Substitutions in a nanobody against a Methanosarcina nucleotidyltransferase

The target is a nucleotidyltransferase from Methanosarcina, and the sequence used here may be only one domain of it.

Target sequence: MSDREAGDYIEDILNAMLDIEEFTAEYSYDRFINDRKTQYAVIRAIEIIGEASKNVPAKIREKYRHIPWRDMATMRDRLIHGYFGVDPIIVWDTIKQDIPPLIPMFRSILAEME

The binder is a nanobody (VHH) of 124 residues, numbered sequentially along the chain rather than by an antibody scheme.

Starting binder sequence: QVQLVESGGGLVQAGDSLTLSCAASGRTASRYPMGWFRQHPGKEREFVASIRTILGITYYADSVKGRFTISRDDVKNMVYLQMNSLKPEDTAVYYCAAAGPLGNTQTASEYAYWGQGTQVTVSS

The site lies mostly on target helices, with P68 and D87 in loops. It mixes acidic residues (D71, D87, D93, D98) with greasy ones (M72, M75, L79, I89, I90, W92, I99, L102) and one prominent base, R78. In the starting model, CDR2 does much of the work. Binder R52 forms salt bridges with target D93 and D98, while binder I54, L55 and I57 lie against the target's hydrophobic side chains and D98. In CDR3, binder P101 and L102 sit by target D93, and framework D74 pairs with target R78. All structures and outcomes below come from computation; nothing has been measured at the bench. Each mutant is compared with the parent sequence, meaning the best design so far.

The first mutant combines T53N and L55F in CDR2 with L102G in CDR3. Scored against the parent sequence, it is predicted to be strongly detrimental. Parent L55 nestles among target D71, M72, M75 and D98, and L102 touches target D93; the mutant gives no reliable model to compare. A larger ring at 55 and a missing side chain at 102 are plausible causes, but the substitutions are not separated here. The parent sequence stays.

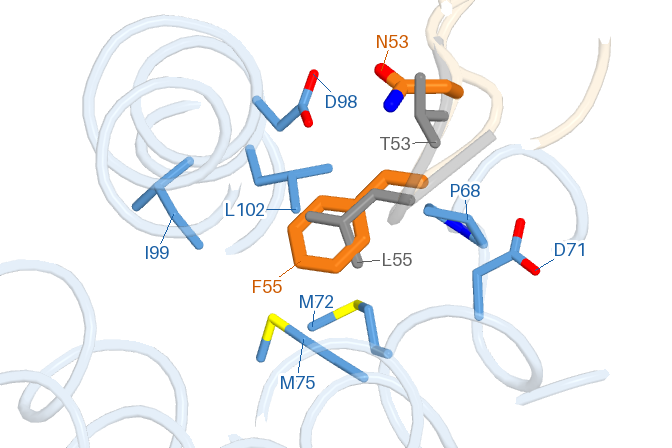
Close-up of T53N and L55F near target D71, M72, M75 and D98, with the old side chains gray, the new ones orange and the target's residues blue. Only one of the repeated predictions is pictured each time, with dashes for its possible hydrogen bonds; the description keeps to bonds found in a majority of the models.

Next comes T53N alone in CDR2. In this mutant, the interaction with the target is predicted to be strengthened, and N53 carries forward. Parent T53 only grazes target R78; N53 makes similarly light contact with target R78, I90 and D93. The model also gains a salt bridge between binder R31 and target D87. The polar asparagine probably suits this mixed patch, though the direct change is small.

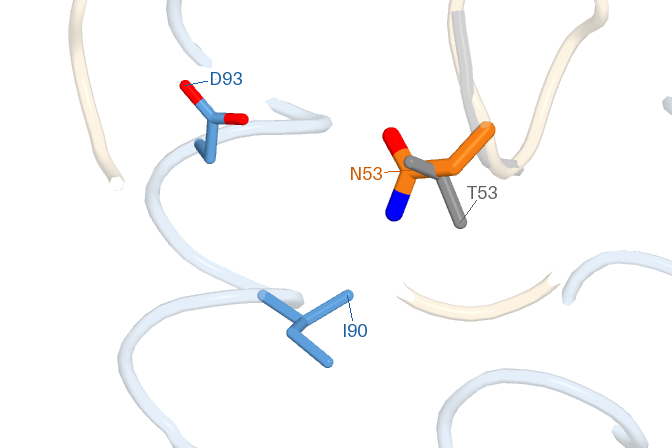
Close-up of T53N with target I90 and D93.

I57V trims a CDR2 side chain. Binding is predicted to deteriorate versus the parent sequence, so I57 stays. Parent I57 rests against target D98 and L102, whereas V57 holds no lasting contact with the target. The shorter side chain probably leaves this edge of the site less well covered.

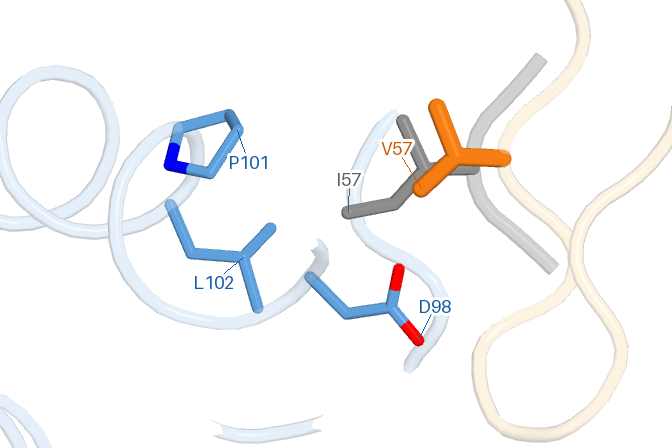
Close-up of I57V with target D98, P101 and L102.

I54S puts a small polar residue at another CDR2 position. Scored against the parent sequence, the mutant is predicted to be severely detrimental and is dropped. Parent I54 is buried against target M75, L79, I90 and T94, and its backbone hydrogen-bonds to target R78. The mutant's pose is too uncertain to read contacts from, but serine likely offers too little greasy surface for this pocket.

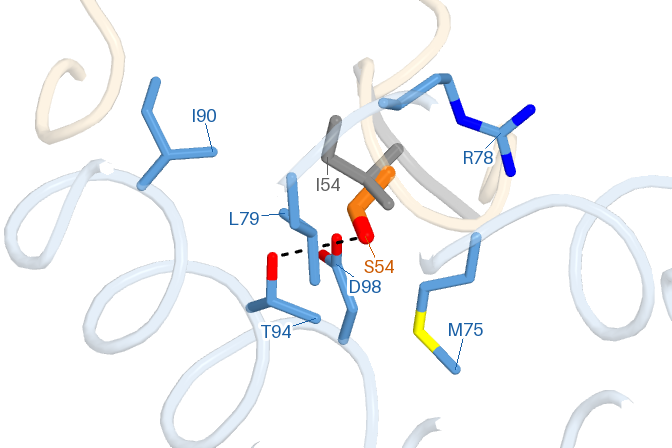
Close-up of I54S with target M75, L79, I90 and T94.

R52Y replaces the CDR2 arginine. The interaction with the target is predicted to be greatly weakened, and R52 is retained. In the parent sequence, R52 forms salt bridges with target D93 and D98, hydrogen-bonds to the backbone of D93 and lies along Q97. No trustworthy pose emerges for Y52. Tyrosine is neutral, so it cannot replace those salt bridges, which probably matters beside two acids.

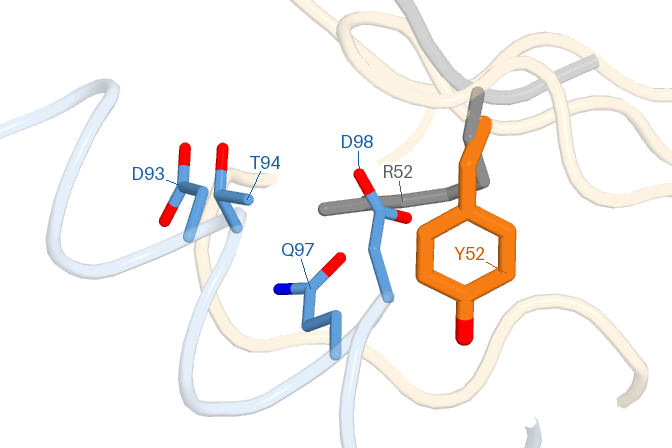
Close-up of R52Y with target D93, Q97 and D98.

G56R and I57Y change neighbouring CDR2 positions together. Predicted binding holds steady versus the parent sequence, so neither substitution is carried forward. R56 gains a salt bridge with target D71 but sits near the like charge of target R78. Y57 keeps its contact with target D98 and adds a side-chain hydrogen bond to that residue's backbone, but loses target L102. The gains and costs may offset each other.

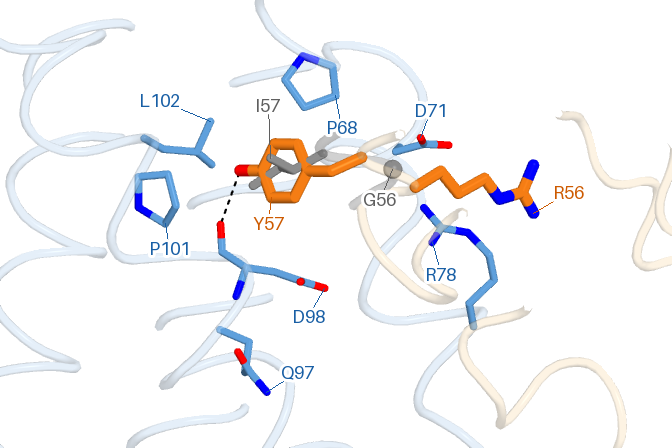
Close-up of G56R and I57Y with target D71, R78, D98 and L102.

G56N is paired with T107V, in CDR2 and CDR3 respectively. Scored against the parent sequence, the mutant is predicted to be beneficial, and both substitutions carry forward. Parent G56 just brushes target D71; N56 lies against it and forms a hydrogen bond. Residue 107 has no lasting target contact before or after. The new polar contact with D71 is a likely contributor, but T107V is not ruled out.

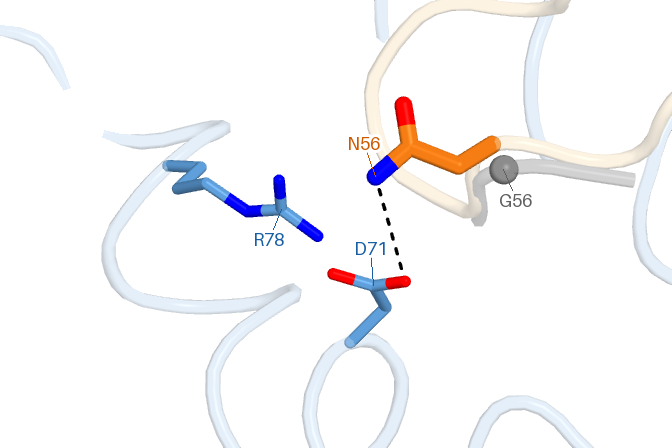
Close-up of G56N with target D71 and R78.

G100E adds an acid to CDR3. In this mutant, the interaction with the target is predicted to be strengthened, and E100 joins the parent sequence. Neither G100 nor E100 has a steady contact with the target, so the modelled interface does not explain the gain. An effect on the loop itself is possible, but nothing here shows it.

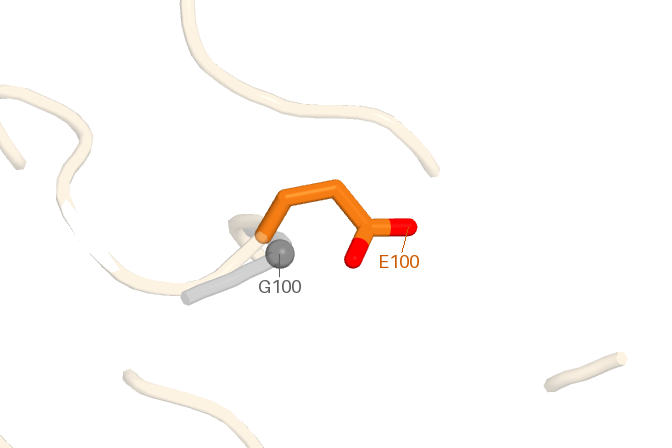
Close-up of G100E, with no target residue near enough to be drawn.

I54L in CDR2 is combined with E100R in CDR3. Binding is predicted to deteriorate sharply versus the parent sequence, which stays unchanged. L54 keeps the contacts of I54 with target M75, R78, L79 and I90, retains the backbone hydrogen bond to R78 and adds T94. R100, like E100, touches nothing on the target. Some contacts are lost elsewhere, including the G103 backbone hydrogen bond to target Q97, but they do not clearly account for so large a drop.

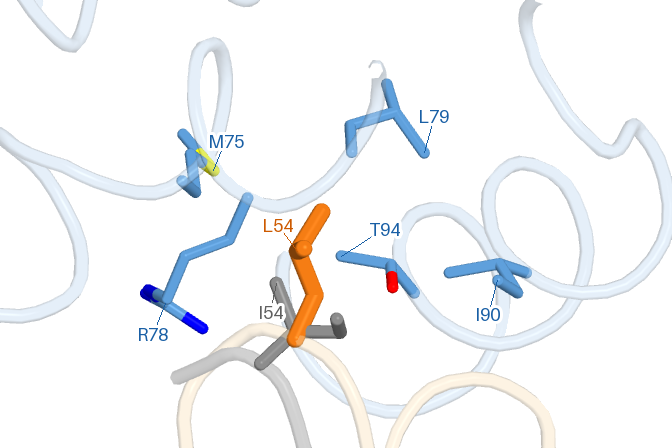
Close-up of I54L with target M75, R78, L79, I90 and T94.

I54V in CDR2 is paired with A99V in CDR3. Scored against the parent sequence, the mutant is predicted to be inconsequential, so it is not adopted. The smaller V54 keeps the backbone hydrogen bond to target R78 and contact with L79, gains T94, and gives up M75 and I90. Residue 99 stays clear of the target. Valine is still hydrophobic, which may be why the pair is tolerated.

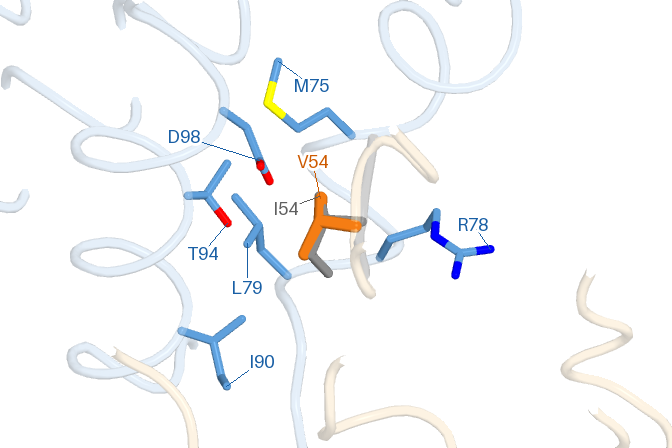
Close-up of I54V with target M75, R78, L79, I90 and T94.

P101E places an acid in CDR3. The interaction with the target is predicted to be greatly weakened, and P101 remains. Parent P101 lies against target I89 and D93, but E101 has no steady contact. Backbone hydrogen bonds from binder L102 to target D93 and Q97, and from G103 to Q97, also disappear. A charged side chain is probably a poor substitute for proline's compact, nonpolar surface here.

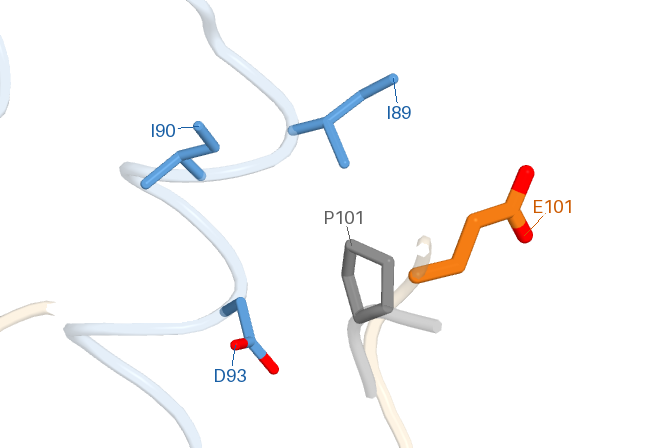
Close-up of P101E with target I89, I90 and D93.

S30R, I57P and G103S alter CDR1, CDR2 and CDR3 at once. Predicted binding deteriorates badly versus the parent sequence, and all three are left behind. R30 only grazes target I90. P57 keeps target D98 but trades L102 for P101, and S103 keeps its backbone hydrogen bond to Q97. Binder R31 loses contact with target I90, while L55 gains I99. Proline's rigidity may disturb CDR2, but the contacts do not settle the cause.

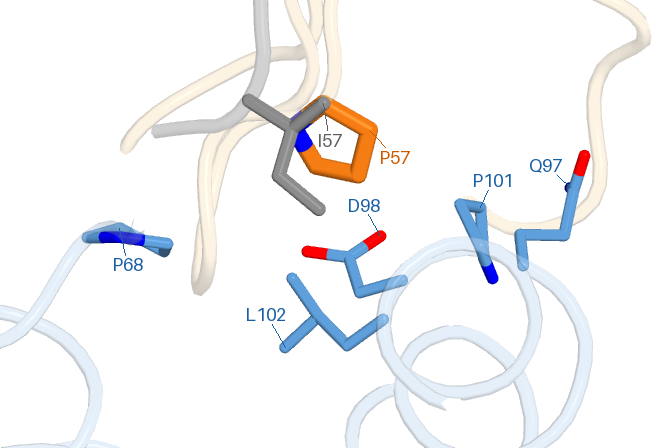
Close-up of I57P with target D98, P101 and L102.

R31Y, N56G and L102G again span all three loops. Scored against the parent sequence, this mutant is predicted to be detrimental and is not kept. Y31 still hydrogen-bonds to target D87 and touches I90, but loses the salt bridge. G56 gives up the hydrogen bond to target D71. G102 keeps its backbone hydrogen bonds to D93 and Q97 but no longer covers I89, W92 and D93. Lost side-chain contact is the likely theme, though the three losses cannot be ranked.

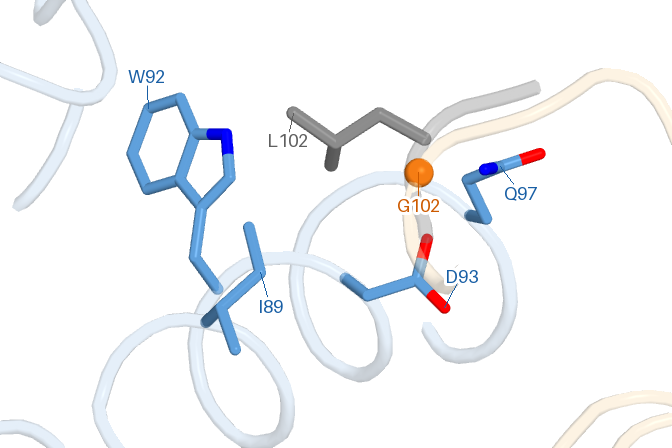
Close-up of L102G with target I89, W92, D93 and Q97.

T28D, I57L and A99V fall in CDR1, CDR2 and CDR3. In this mutant, the interaction with the target is predicted to be strengthened, and all three carry forward. L57 keeps contact with target D98 and exchanges L102 for P68. Residues 28 and 99 make no steady target contact before or after. Leucine's hydrophobic bulk appears to suit position 57, but the gain cannot be assigned to it alone.

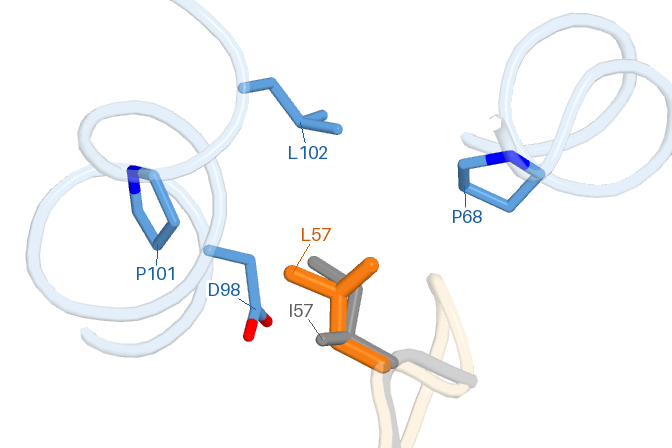
Close-up of I57L with target P68, D98 and L102.

L55I in CDR2 joins L102T in CDR3. Binding is predicted to deteriorate versus the parent sequence, so both leucines stay. I55 retains contact with target D71, M72, M75 and D98 and even adds P68. T102 keeps I89 and the backbone hydrogen bond to D93, but loses its packing against W92 and D93. The smaller, more polar threonine is a reasonable suspect, although L55I is not cleared.

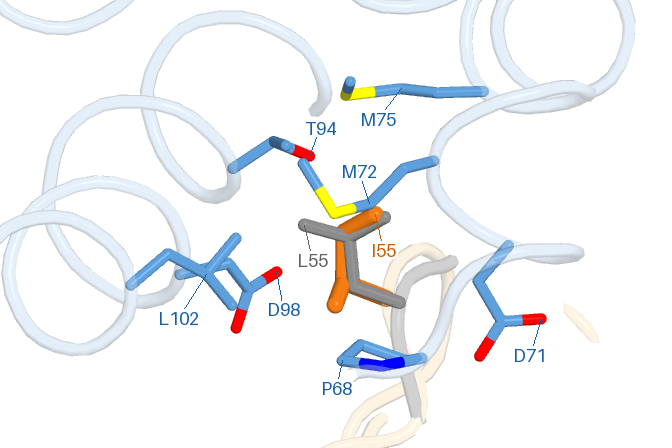
Close-up of L55I with target P68, D71, M72, M75 and D98.

N56H in CDR2 is combined with P101K in CDR3. Scored against the parent sequence, the mutant is predicted to be detrimental and is set aside. H56 preserves the hydrogen bond and contact with target D71. K101 loses the contacts P101 makes with target I89, I90 and D93, and backbone hydrogen bonds from binder L102 and G103 vanish too. The long, charged lysine probably fits this spot poorly, though the pair is not separated.

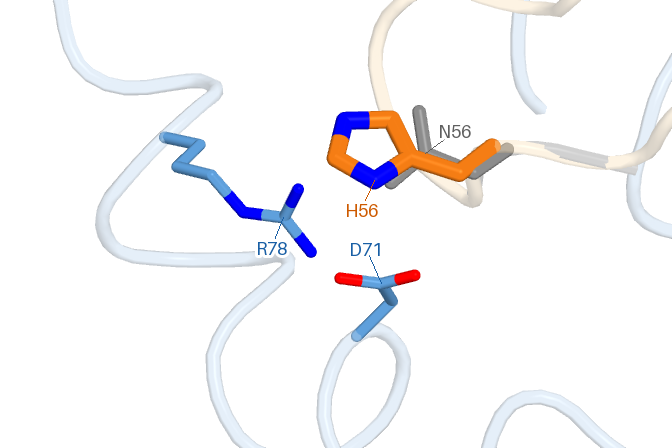
Close-up of N56H with target D71 and R78.

L102Y tests an aromatic residue in CDR3 by itself. The interaction with the target is predicted to be weakened, and L102 is retained. Y102 still touches target I89 but loses W92 and D93, and its backbone hydrogen bond moves from D93 to Q97. The larger, more polar ring probably cannot reproduce leucine's fit.

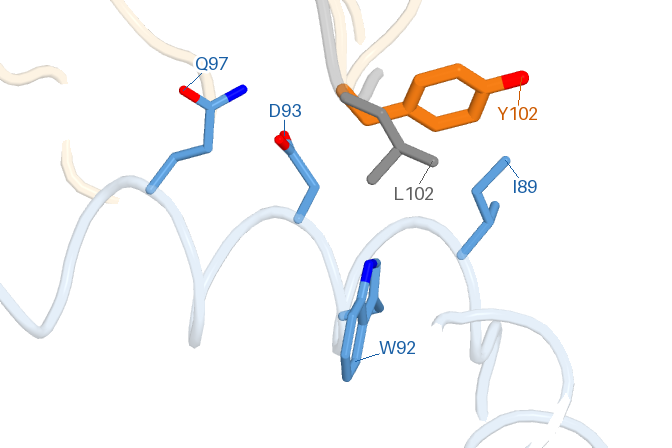
Close-up of L102Y with target I89, W92, D93 and Q97.

The overall best design is therefore the parent sequence carrying T28D, T53N, G56N, I57L, A99V, G100E and T107V. It is predicted to be far better than the start.

Final binder sequence: QVQLVESGGGLVQAGDSLTLSCAASGRDASRYPMGWFRQHPGKEREFVASIRNILNLTYYADSVKGRFTISRDDVKNMVYLQMNSLKPEDTAVYYCAAVEPLGNTQVASEYAYWGQGTQVTVSS

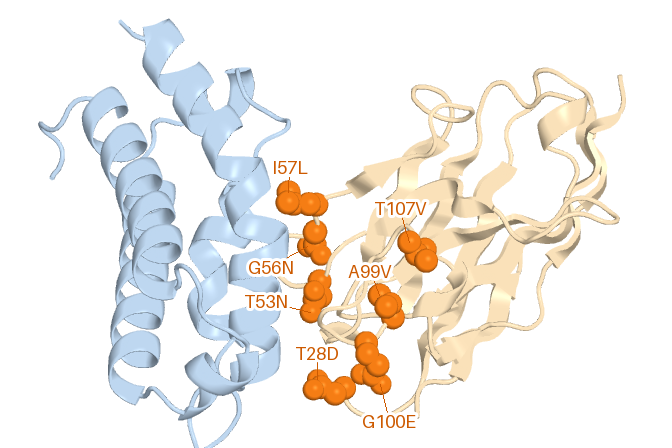
The whole final complex, with the target pale blue, the binder pale orange and the side chains that differ from the start shown as orange spheres.

For this target, the predictions favor a binder whose CDR2 combines charge with hydrophobic cover. Position 52 wants arginine to pair with target D93 and D98; neutral tyrosine is a poor exchange. Position 54 wants a hydrophobic side chain facing target M75, L79 and I90. Serine fails badly, valine is tolerated alongside A99V, and leucine remains unresolved because it was tried with E100R. Leucine at 55 is the safest choice, since phenylalanine and isoleucine appear only in losing combinations.

Position 53 favors asparagine. At 56, a polar side chain that reaches target D71 looks useful, with asparagine the best supported. Position 57 wants enough bulk to hold on to target D98: leucine sits in an improved combination, valine alone is too small, and proline is a risk. In CDR1, arginine at 31 is worth keeping for its salt bridge with target D87, though its replacement was never tested alone.

In CDR3, the predictions favor proline at 101 and leucine at 102, which together cover target I89, W92 and D93. Avoid charge at 101, where glutamate alone does serious harm and lysine also appears in a losing pair. At 102, avoid tyrosine, and treat glycine and threonine with caution. The benefit of glutamate at 100 is predicted but unexplained by contacts, so it is better kept as an observation than taught as a rule.